# Side-chain requirements for a nanobody against a DUF86 protein

The target is a DUF86 domain-containing protein from Bacillota, possibly represented here by a single domain. The binding site is largely helical, with adjoining loops, and mixes hydrophobic patches with polar side chains. All structures and binding outcomes here are computed predictions, and none comes from an assay.

Target sequence: MVKAEVLRKRLEQMNASLNKIKRYKDISLDEFISDDIIQDVVEYNLFIAINMMADIATHIVIDEQLGSVNSMGDAFEILCQKGYISKEEVSLYKNMIGFRNILSHEYVKINKELVYSVAKNNIVDFQKFILFVHENFM

Starting nanobody: QVQLVESGGGLVQPGGSLRLSCAASGFTFSDDVMTWVRQAPGKGPEWIAVIFLDGLTFRTDSTKGRFTISRDNAKNTLYLQMTSLKPEDTALYYCAKIDTGDSPDLYRGPGTQVTVSS

Structure prediction before any mutation:
């Protein structure tokens, strides 16, 4: 009950953020690069979506007693070791964490073409993760 | 411990080419996102390119078409192929490991100097 409610809340935040990004699904690269407000909306909501995904994976690993989580990437490795996700999916989720860490540290200017590519091409991967959680843990 | 050692820099004329290498040790190289960063004198660091675990790459607009990032996971080595070099490419070039966990730390090497001058 408490476990399911925590997952549901994070899935709702994740979906809400993805929906904001999808408002711009038809935007051109030139339009995206020229509008810093749209850039801010997309970057923030990608950051939120990735954080929620990692938090959900961590909660699952802990609540199902699958292993010890020391970092965001560990949760996905453990899910793979237990047969829940493929090695290809682990690589994808760890790439998302890497992207999130680029966004959060800003030690160099983030490349806006990279942000645009993630927003255009990787929303489906978040949706697959949401479906995976619903089918296996809810 | 994480170690990254860059090489392949040097003095080159405008229009020339260089291939930078970054030897990695102390971590599972194939599990991490890798990037190249440069810092010109008196400037802040500038991200050049990134390569993800599945081989997908992105690069800064200013070098689009001239610089190519690649990796050899069997040799634990990251590469930057630079062509059509310009004086504005003069900088200290270093590779960096972007953590795929919680750590805020960016792990980078000491860098290799590239100087483009006639």
């Amino acid at each position: 009950m408490v476990k399911a409610e925590v997952l549901r809340k994070r899935l709702e935040q994740m979906n809400a953020s993805l929906n904001k990004i999808k408002r711009y699904k038809d935007i051109s690269l030139d339009e995206f690069i020229s509008d810093d407000i749209i850039q801010d909306v997309v970057e923030y909501n990608l950051f939120i979506a990735i954080n929620m995904m990692a938090d959900i994976a961590t909660h699952i690993v802990i609540d199902e007693q699958l292993g010890s989580v020391n970092s965001m990437g560990d949760a996905f490795e453990i899910l793979c070791q237990k047969g829940y996700i493929s090695k290809e999916e682990v690589s994808l989720y760890k790439n998302m964490i890497g992207f999130r860490n680029i966004l959060s540290h800003e030690y160099v200017k983030i490349n806006k073409e990279l942000v645009y590519s993630v927003a255009k091409n990787n929303i489906v991967d978040f949706q697959k993760f949401i479906l995976f959680v619903h089918e296996n843990f809810m | 411990q994480v170690q990254l050692v860059e090489s392949g820099g040097g003095l080159v004329q405008p229009g020339g080419s260089l291939r930078l290498s970054c030897a990695a040790s102390g971590f599972t190289f194939s599990d991490d996102v890798m990037t190249w960063v440069r810092q010109a004198p008196g400037k802040g660091p500038e991200w050049i390119a990134v390569i993800f675990l599945d081989g997908l790459t992105f690069r800064t607009d200013s070098t689009k078409g001239r610089f190519t990032i690649s990796r050899d996971n069997a040799k634990n080595t990251l590469y930057l192929q630079m062509t059509s070099l310009k004086p504005e490419d003069t900088a200290l070039y270093y590779c960096a490991k972007i953590d795929t966990g919680d750590s805020p730390d960016l792990y980078r090497g000491p860098g290799t100097q590239v100087t483009v001058s006639s």

Residues are numbered sequentially along each chain, not by an antibody scheme. Initially, the nanobody's CDR2 lies against target Asn95 and Leu114, its framework covers target Val108, and its CDR3 backbone hydrogen-bonds to target Asn101. Each step makes substitutions in the parent, the best design so far, and is compared with it.

## CDR3 around target Asn101

In step 1, D99T+G101F is predicted to bind worse and is discarded. In the parent, binder Asp99 and Gly101 both hydrogen-bond through their backbones to target Asn101. The variant cannot be placed reliably, so its contacts are unknown. A branched residue and a bulky ring may disturb the loop shape that presents this backbone.

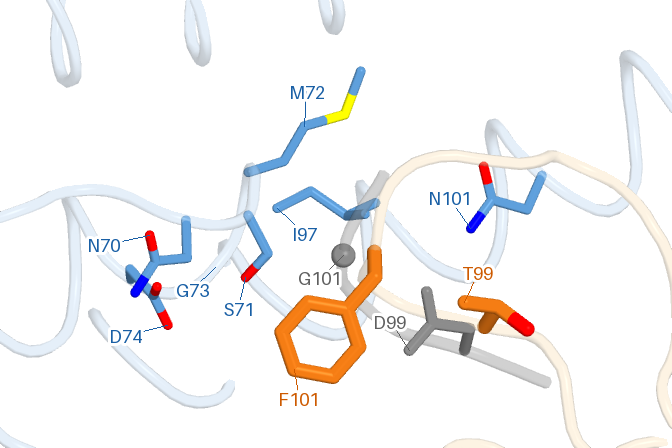
D99T+G101F near target Ser71, Met72 and Asn101, with old side chains in gray, new ones in orange and target residues in blue. Each close-up shows one of several predicted models, with close polar atoms joined by dashes; the text follows the consensus of the predictions, so the two can differ.

Step 2, T100M+S103T, is predicted to destabilize the complex greatly and is dropped. Binder Thr100 originally rests against target Lys94, while binder Ser103 only grazes target Asn101. No dependable pose emerges for the variant. Methionine may be too long for threonine's place, although either substitution could be responsible.

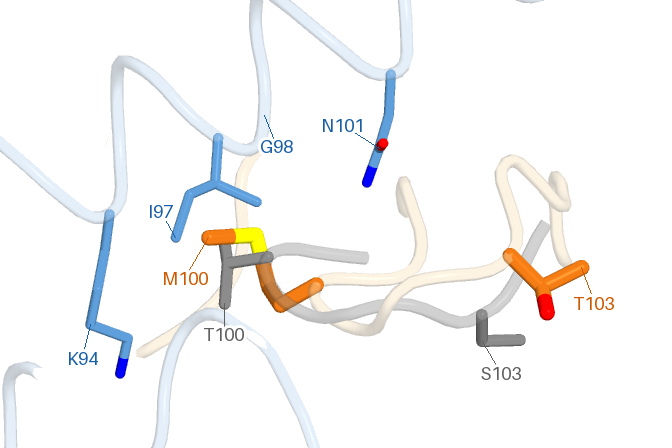
T100M+S103T beside target Lys94, Ile97, Gly98 and Asn101.

With G101D+P104S in step 3, predicted binding is about unchanged, and the parent stays. Binder Asp101 gives up glycine's backbone bond to target Asn101, meets target Ser71 and approaches the like charge of target Asp74. Binder position 104 makes only glancing contact as either proline or serine. The new packing may offset the apparent costs.

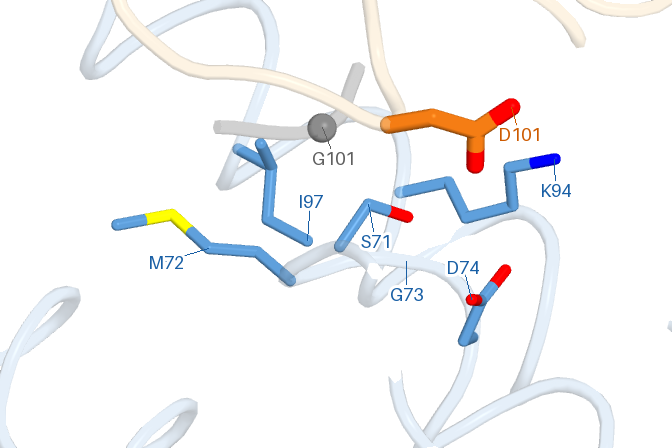
G101D with target Ser71, Asp74 and Lys94.

Step 4 introduces L53Q+T100Y, which by the model is far less likely to bind and is not kept. Binder Leu53 had packed against target Ser91 and Asn95, with a backbone hydrogen bond to the latter, and binder Thr100 against target Lys94. The variant's placement is uncertain. Added polarity at 53 and added bulk at 100 are both plausible causes.

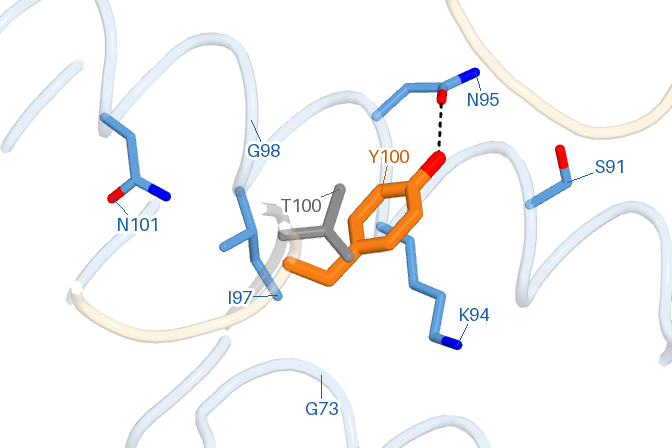
T100Y among target Lys94, Ile97, Gly98 and Asn101.

In step 5, G101S+L106F is predicted to bind about as well as the parent, which is retained. Binder Ser101 preserves the backbone bond to target Asn101, against which binder Pro104 now packs. Binder Phe106 lies against target His105, whereas leucine only brushed target Tyr107. This extra packing brings no evident net benefit.

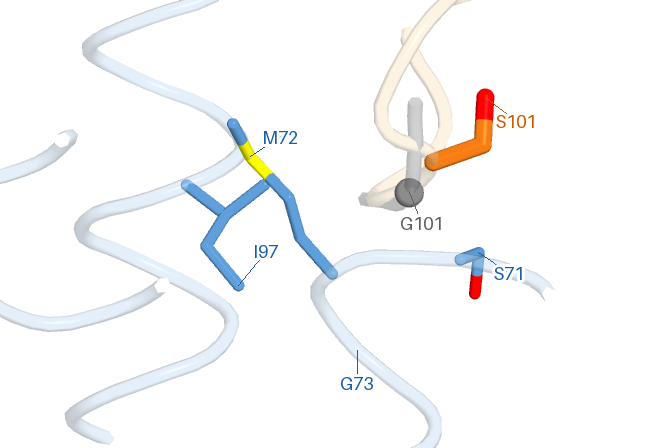
G101S near target Ser71, Met72, Gly73 and Ile97.

## CDR2 and CDR3 across the helical face and its loops

Step 6, F52W+L106F, is predicted to bind better and becomes the parent. Binder Trp52 keeps phenylalanine's contact with target Asn95 but meets target Phe99 in place of Leu114. Binder Phe106 packs against target His105 and Val108, and binder Phe58 gains target Asn111 and Glu113. The larger indole plausibly reaches more hydrophobic surface. Step 5 also contained L106F, which points toward Trp52 as the cause, but neither substitution is tested alone.

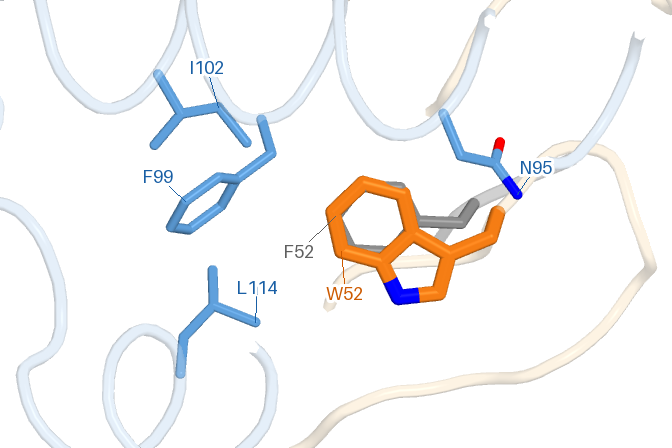
F52W with target Asn95, Phe99, Ile102 and Leu114.

A large predicted destabilization follows L53S+D102W in step 7, and the pair is discarded. In the parent, binder Leu53 covers target Ser91, Lys94 and Asn95, while binder Asp102 touches target Ser71 and hydrogen-bonds to the backbone of target Met72. The variant has no trustworthy pose. Serine probably supplies too little packing surface, and tryptophan cannot accept a hydrogen bond as a carboxylate does.

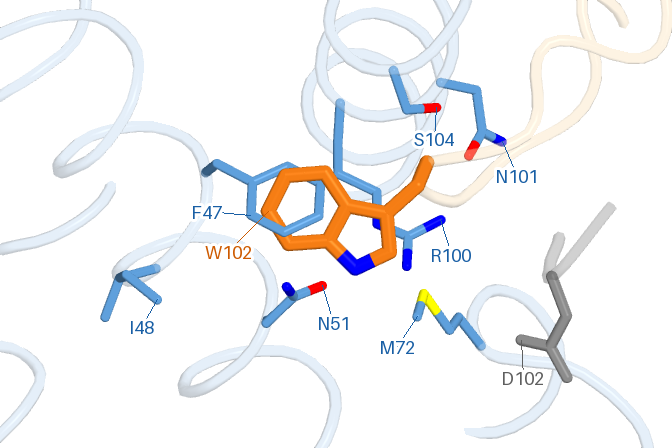
D102W, laid onto the parent's pose, near target Met72, Arg100 and Asn101.

Step 8, D102E+P104S, leaves predicted stability about the same and is not adopted. The longer binder Glu102 still touches target Ser71 but loses the bond to target Met72. Binder Ser104 lacks proline's faint contacts, and binder Gly101 loses its bond to target Asn101, while binder Trp47 gains packing against target Asn111. The lost hydrogen bonds therefore seem dispensable or compensated here.

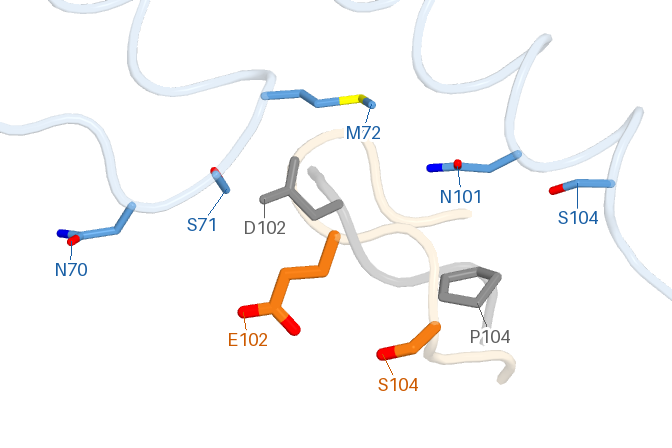
D102E+P104S beside target Ser71, Met72, Asn101 and Ser104.

In step 9, D54G+S103T is about as likely to bind as the parent, by the model, and the parent stands. Binder Asp54 only skims target Leu92 and Asn95, and glycine makes no lasting contact. Binder Thr103 keeps serine's bond to target Asn101, as suits an interaction made through the backbone. This tolerance suggests, without proving, that T100M was the greater burden in step 2.

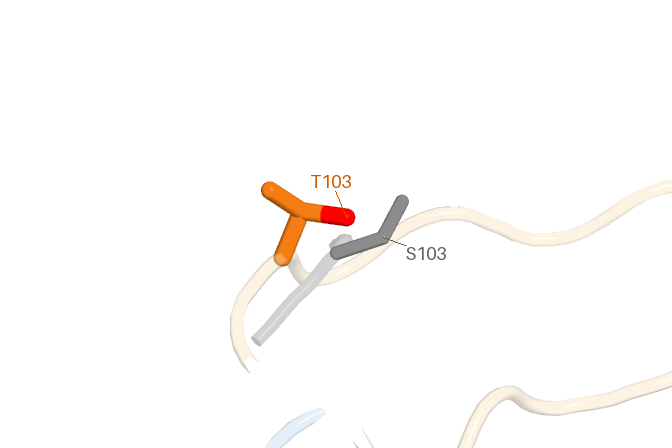
S103T in the binder, with no target residue close enough to be drawn.

## CDR1 and CDR2 around target Asn95

Step 10, D32Y+L56R, is predicted to stabilize the complex and is carried forward. Binder Leu56 had no persistent target contact, but arginine's long, positively charged side chain forms a salt bridge with target Asp125. Binder position 32 has no steady partner before or after. The salt bridge is the likelier explanation, although an indirect effect of Tyr32 remains possible.

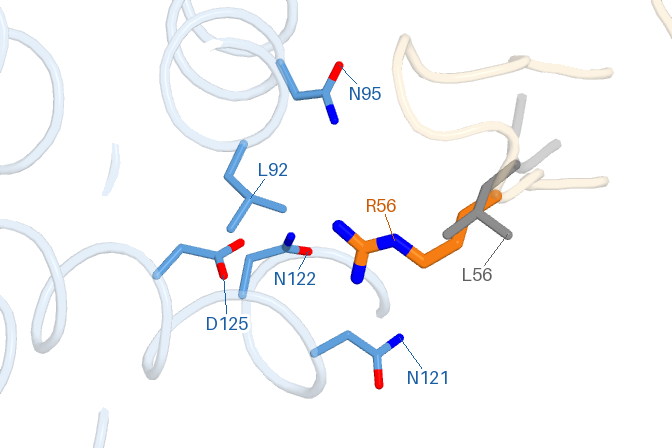
L56R with target Asn121, Asn122 and Asp125.

With V33I+V50L in step 11, the design is predicted to bind better and replaces the parent. Binder Val33 scarcely reached target Asn95, whereas isoleucine, one carbon larger, packs against target Asn95 and Gly98. Binder Leu50 holds target Leu114 more loosely than valine did and grazes target Ile102, while binder Trp52 gains target Val118. The pair may improve the overall fit, with isoleucine filling space beside the target's glycine.

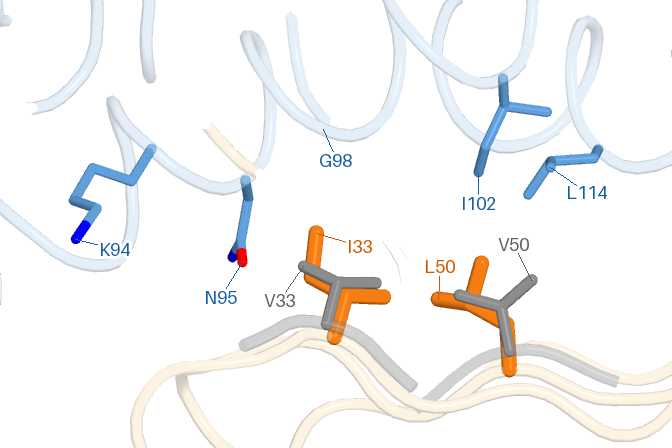
V33I+V50L near target Asn95, Gly98, Ile102 and Leu114.

In step 12, W52I+S103Q is predicted to bind far worse and is rejected. The parent's Trp52 spans target Asn95, Met96, Phe99, Leu114 and Val118, but isoleucine merely brushes Asn95 and Leu114. Binder Gln103 loses the backbone bond to target Asn101, and framework contacts with target Val108, Asn111 and Glu113 are lost too. Gains such as a salt bridge from binder Asp31 to target Lys94 do not compensate. Removing the broad indole probably loosens the wider interface, though glutamine may contribute.

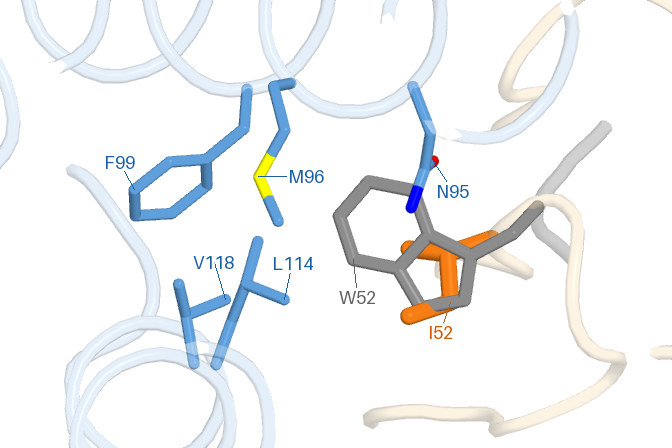
W52I with target Asn95, Met96, Phe99, Leu114 and Val118.

## The target loop from His105 to Val108

Step 13, G101S+F106W, is less likely to bind, by the model, and is set aside. Binder Trp106 retains packing against target His105 and Val108, adds target Tyr107 and hydrogen-bonds to the histidine. Binder Ser101 keeps its backbone bond, but binder Asp102 trades its hydrogen bond to target Met72 for packing. The added contacts do not explain the result, which may reflect strain in CDR3.

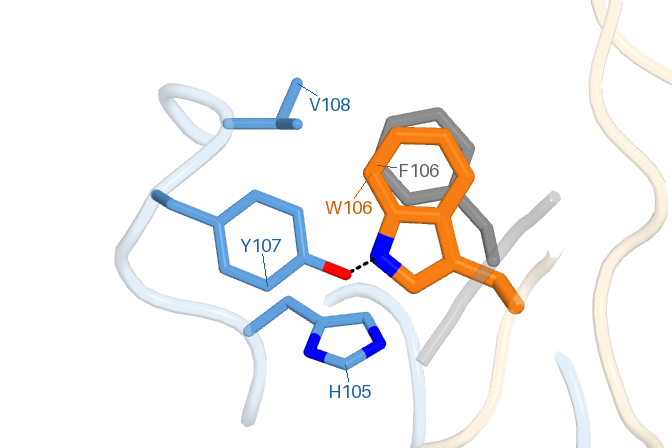
F106W beside target His105, Tyr107 and Val108.

D105R+F106Y, in step 14, is predicted to destabilize the complex, so the parent remains. Binder position 105 only grazes target His105 with either charge. Binder Tyr106 adds target Tyr107 to phenylalanine's contacts, and binder Pro104 gains target Asn101, while binder Trp47 loses target Ile102. The cause is unclear, and could lie in either the added hydroxyl or the charge reversal.

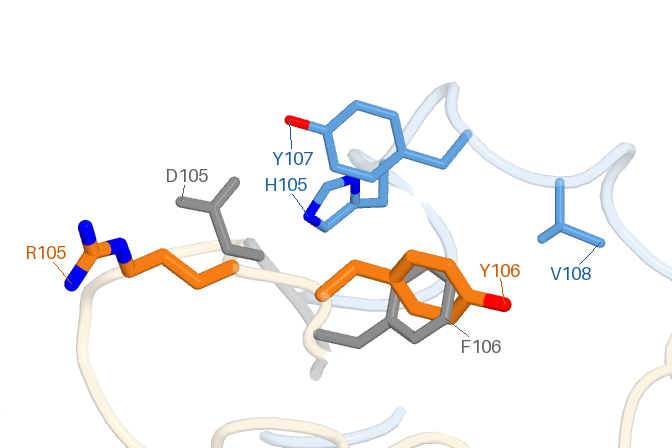
D105R+F106Y near target His105, Tyr107 and Val108.

## The hydrophobic patch and its polar rim

Step 15, W52F+F106L, restores two starting residues and is predicted to bind far worse, so it is not kept. Binder Phe52 retains target Asn95 and Leu114 but loses Met96, Phe99 and Val118. Binder Leu106 keeps target His105 but loses Val108, and binder Trp47 also loses contacts. New hydrogen bonds to target Asn122 and Arg100 do not make up the difference. As in step 6, the larger aromatic pair appears to cover the surface better.

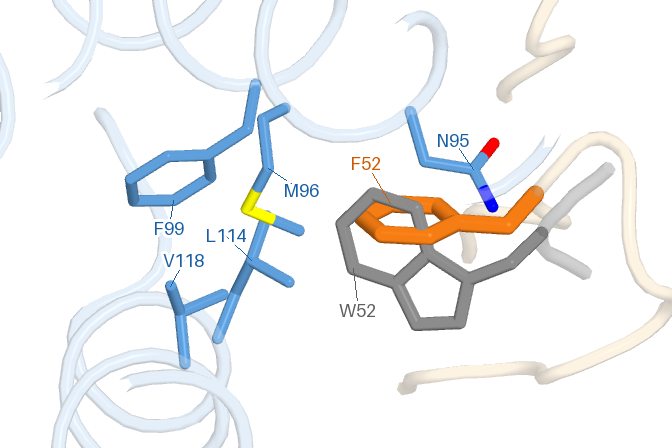
W52F among target Asn95, Met96, Phe99, Leu114 and Val118.

In step 16, R56Q+T100N is predicted to bind worse and is discarded. Neutral binder Gln56 loses the salt bridge to target Asp125 and finds no steady replacement. Binder Asn100 exchanges packing against target Lys94 for a backbone-to-backbone bond with target Gly73, and binder Trp47 loses its bond to target Asn111. The outcome fits a useful charge pair at position 56, without isolating it.

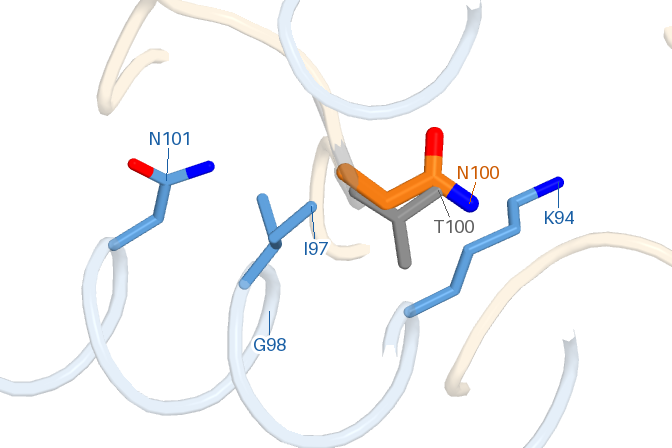
T100N beside target Lys94, Ile97, Gly98 and Asn101.

## The interface as a whole

The best design is that of step 11, carrying D32Y+V33I+V50L+F52W+L56R+L106F. It is predicted to bind far better than the starting nanobody, and its interface is modelled with confidence.

Final nanobody: QVQLVESGGGLVQPGGSLRLSCAASGFTFSDYIMTWVRQAPGKGPEWIALIWLDGRTFRTDSTKGRFTISRDNAKNTLYLQMTSLKPEDTALYYCAKIDTGDSPDFYRGPGTQVTVSS

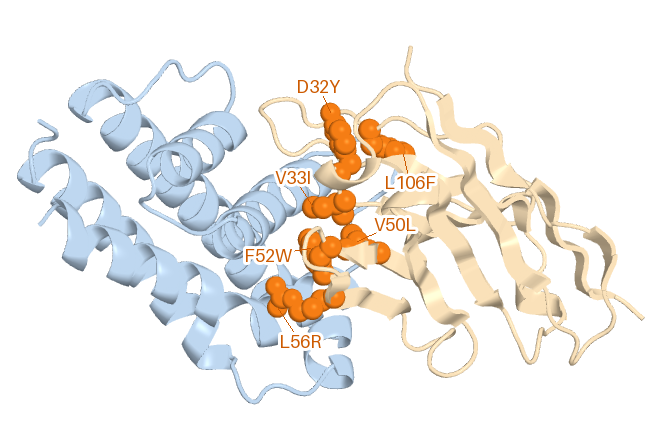
The final complex, with the target in pale blue, the binder in pale orange and side chains that differ from the start as orange spheres.

Because all substitutions come in pairs, preferences at single positions are inferences. The predictions most clearly favor tryptophan at binder position 52, spread over target Met96, Phe99, Leu114 and Val118, together with phenylalanine at binder position 106 against target His105 and Val108. They also favor a long cationic residue, binder Arg56, opposite target Asp125, and aliphatic binder Ile33, accompanied by Leu50, against target Asn95 and Gly98. Binder Trp47, Leu53 and Phe58 supply further packing, while the CDR3 backbone engages target Asn101.

The predictions disfavor smaller residues at binder position 52, and every pair that replaces binder Leu53 with a polar residue, alters Thr100, neutralizes Arg56 or enlarges Phe106. Binder positions 101 to 104 tolerate several small or acidic replacements, but variants with a large aromatic ring at 100, 101 or 102 fare poorly. By the model, this target prefers broad aromatic packing on its hydrophobic patch, a complementary charge at the rim and a compact loop beside its Asn101.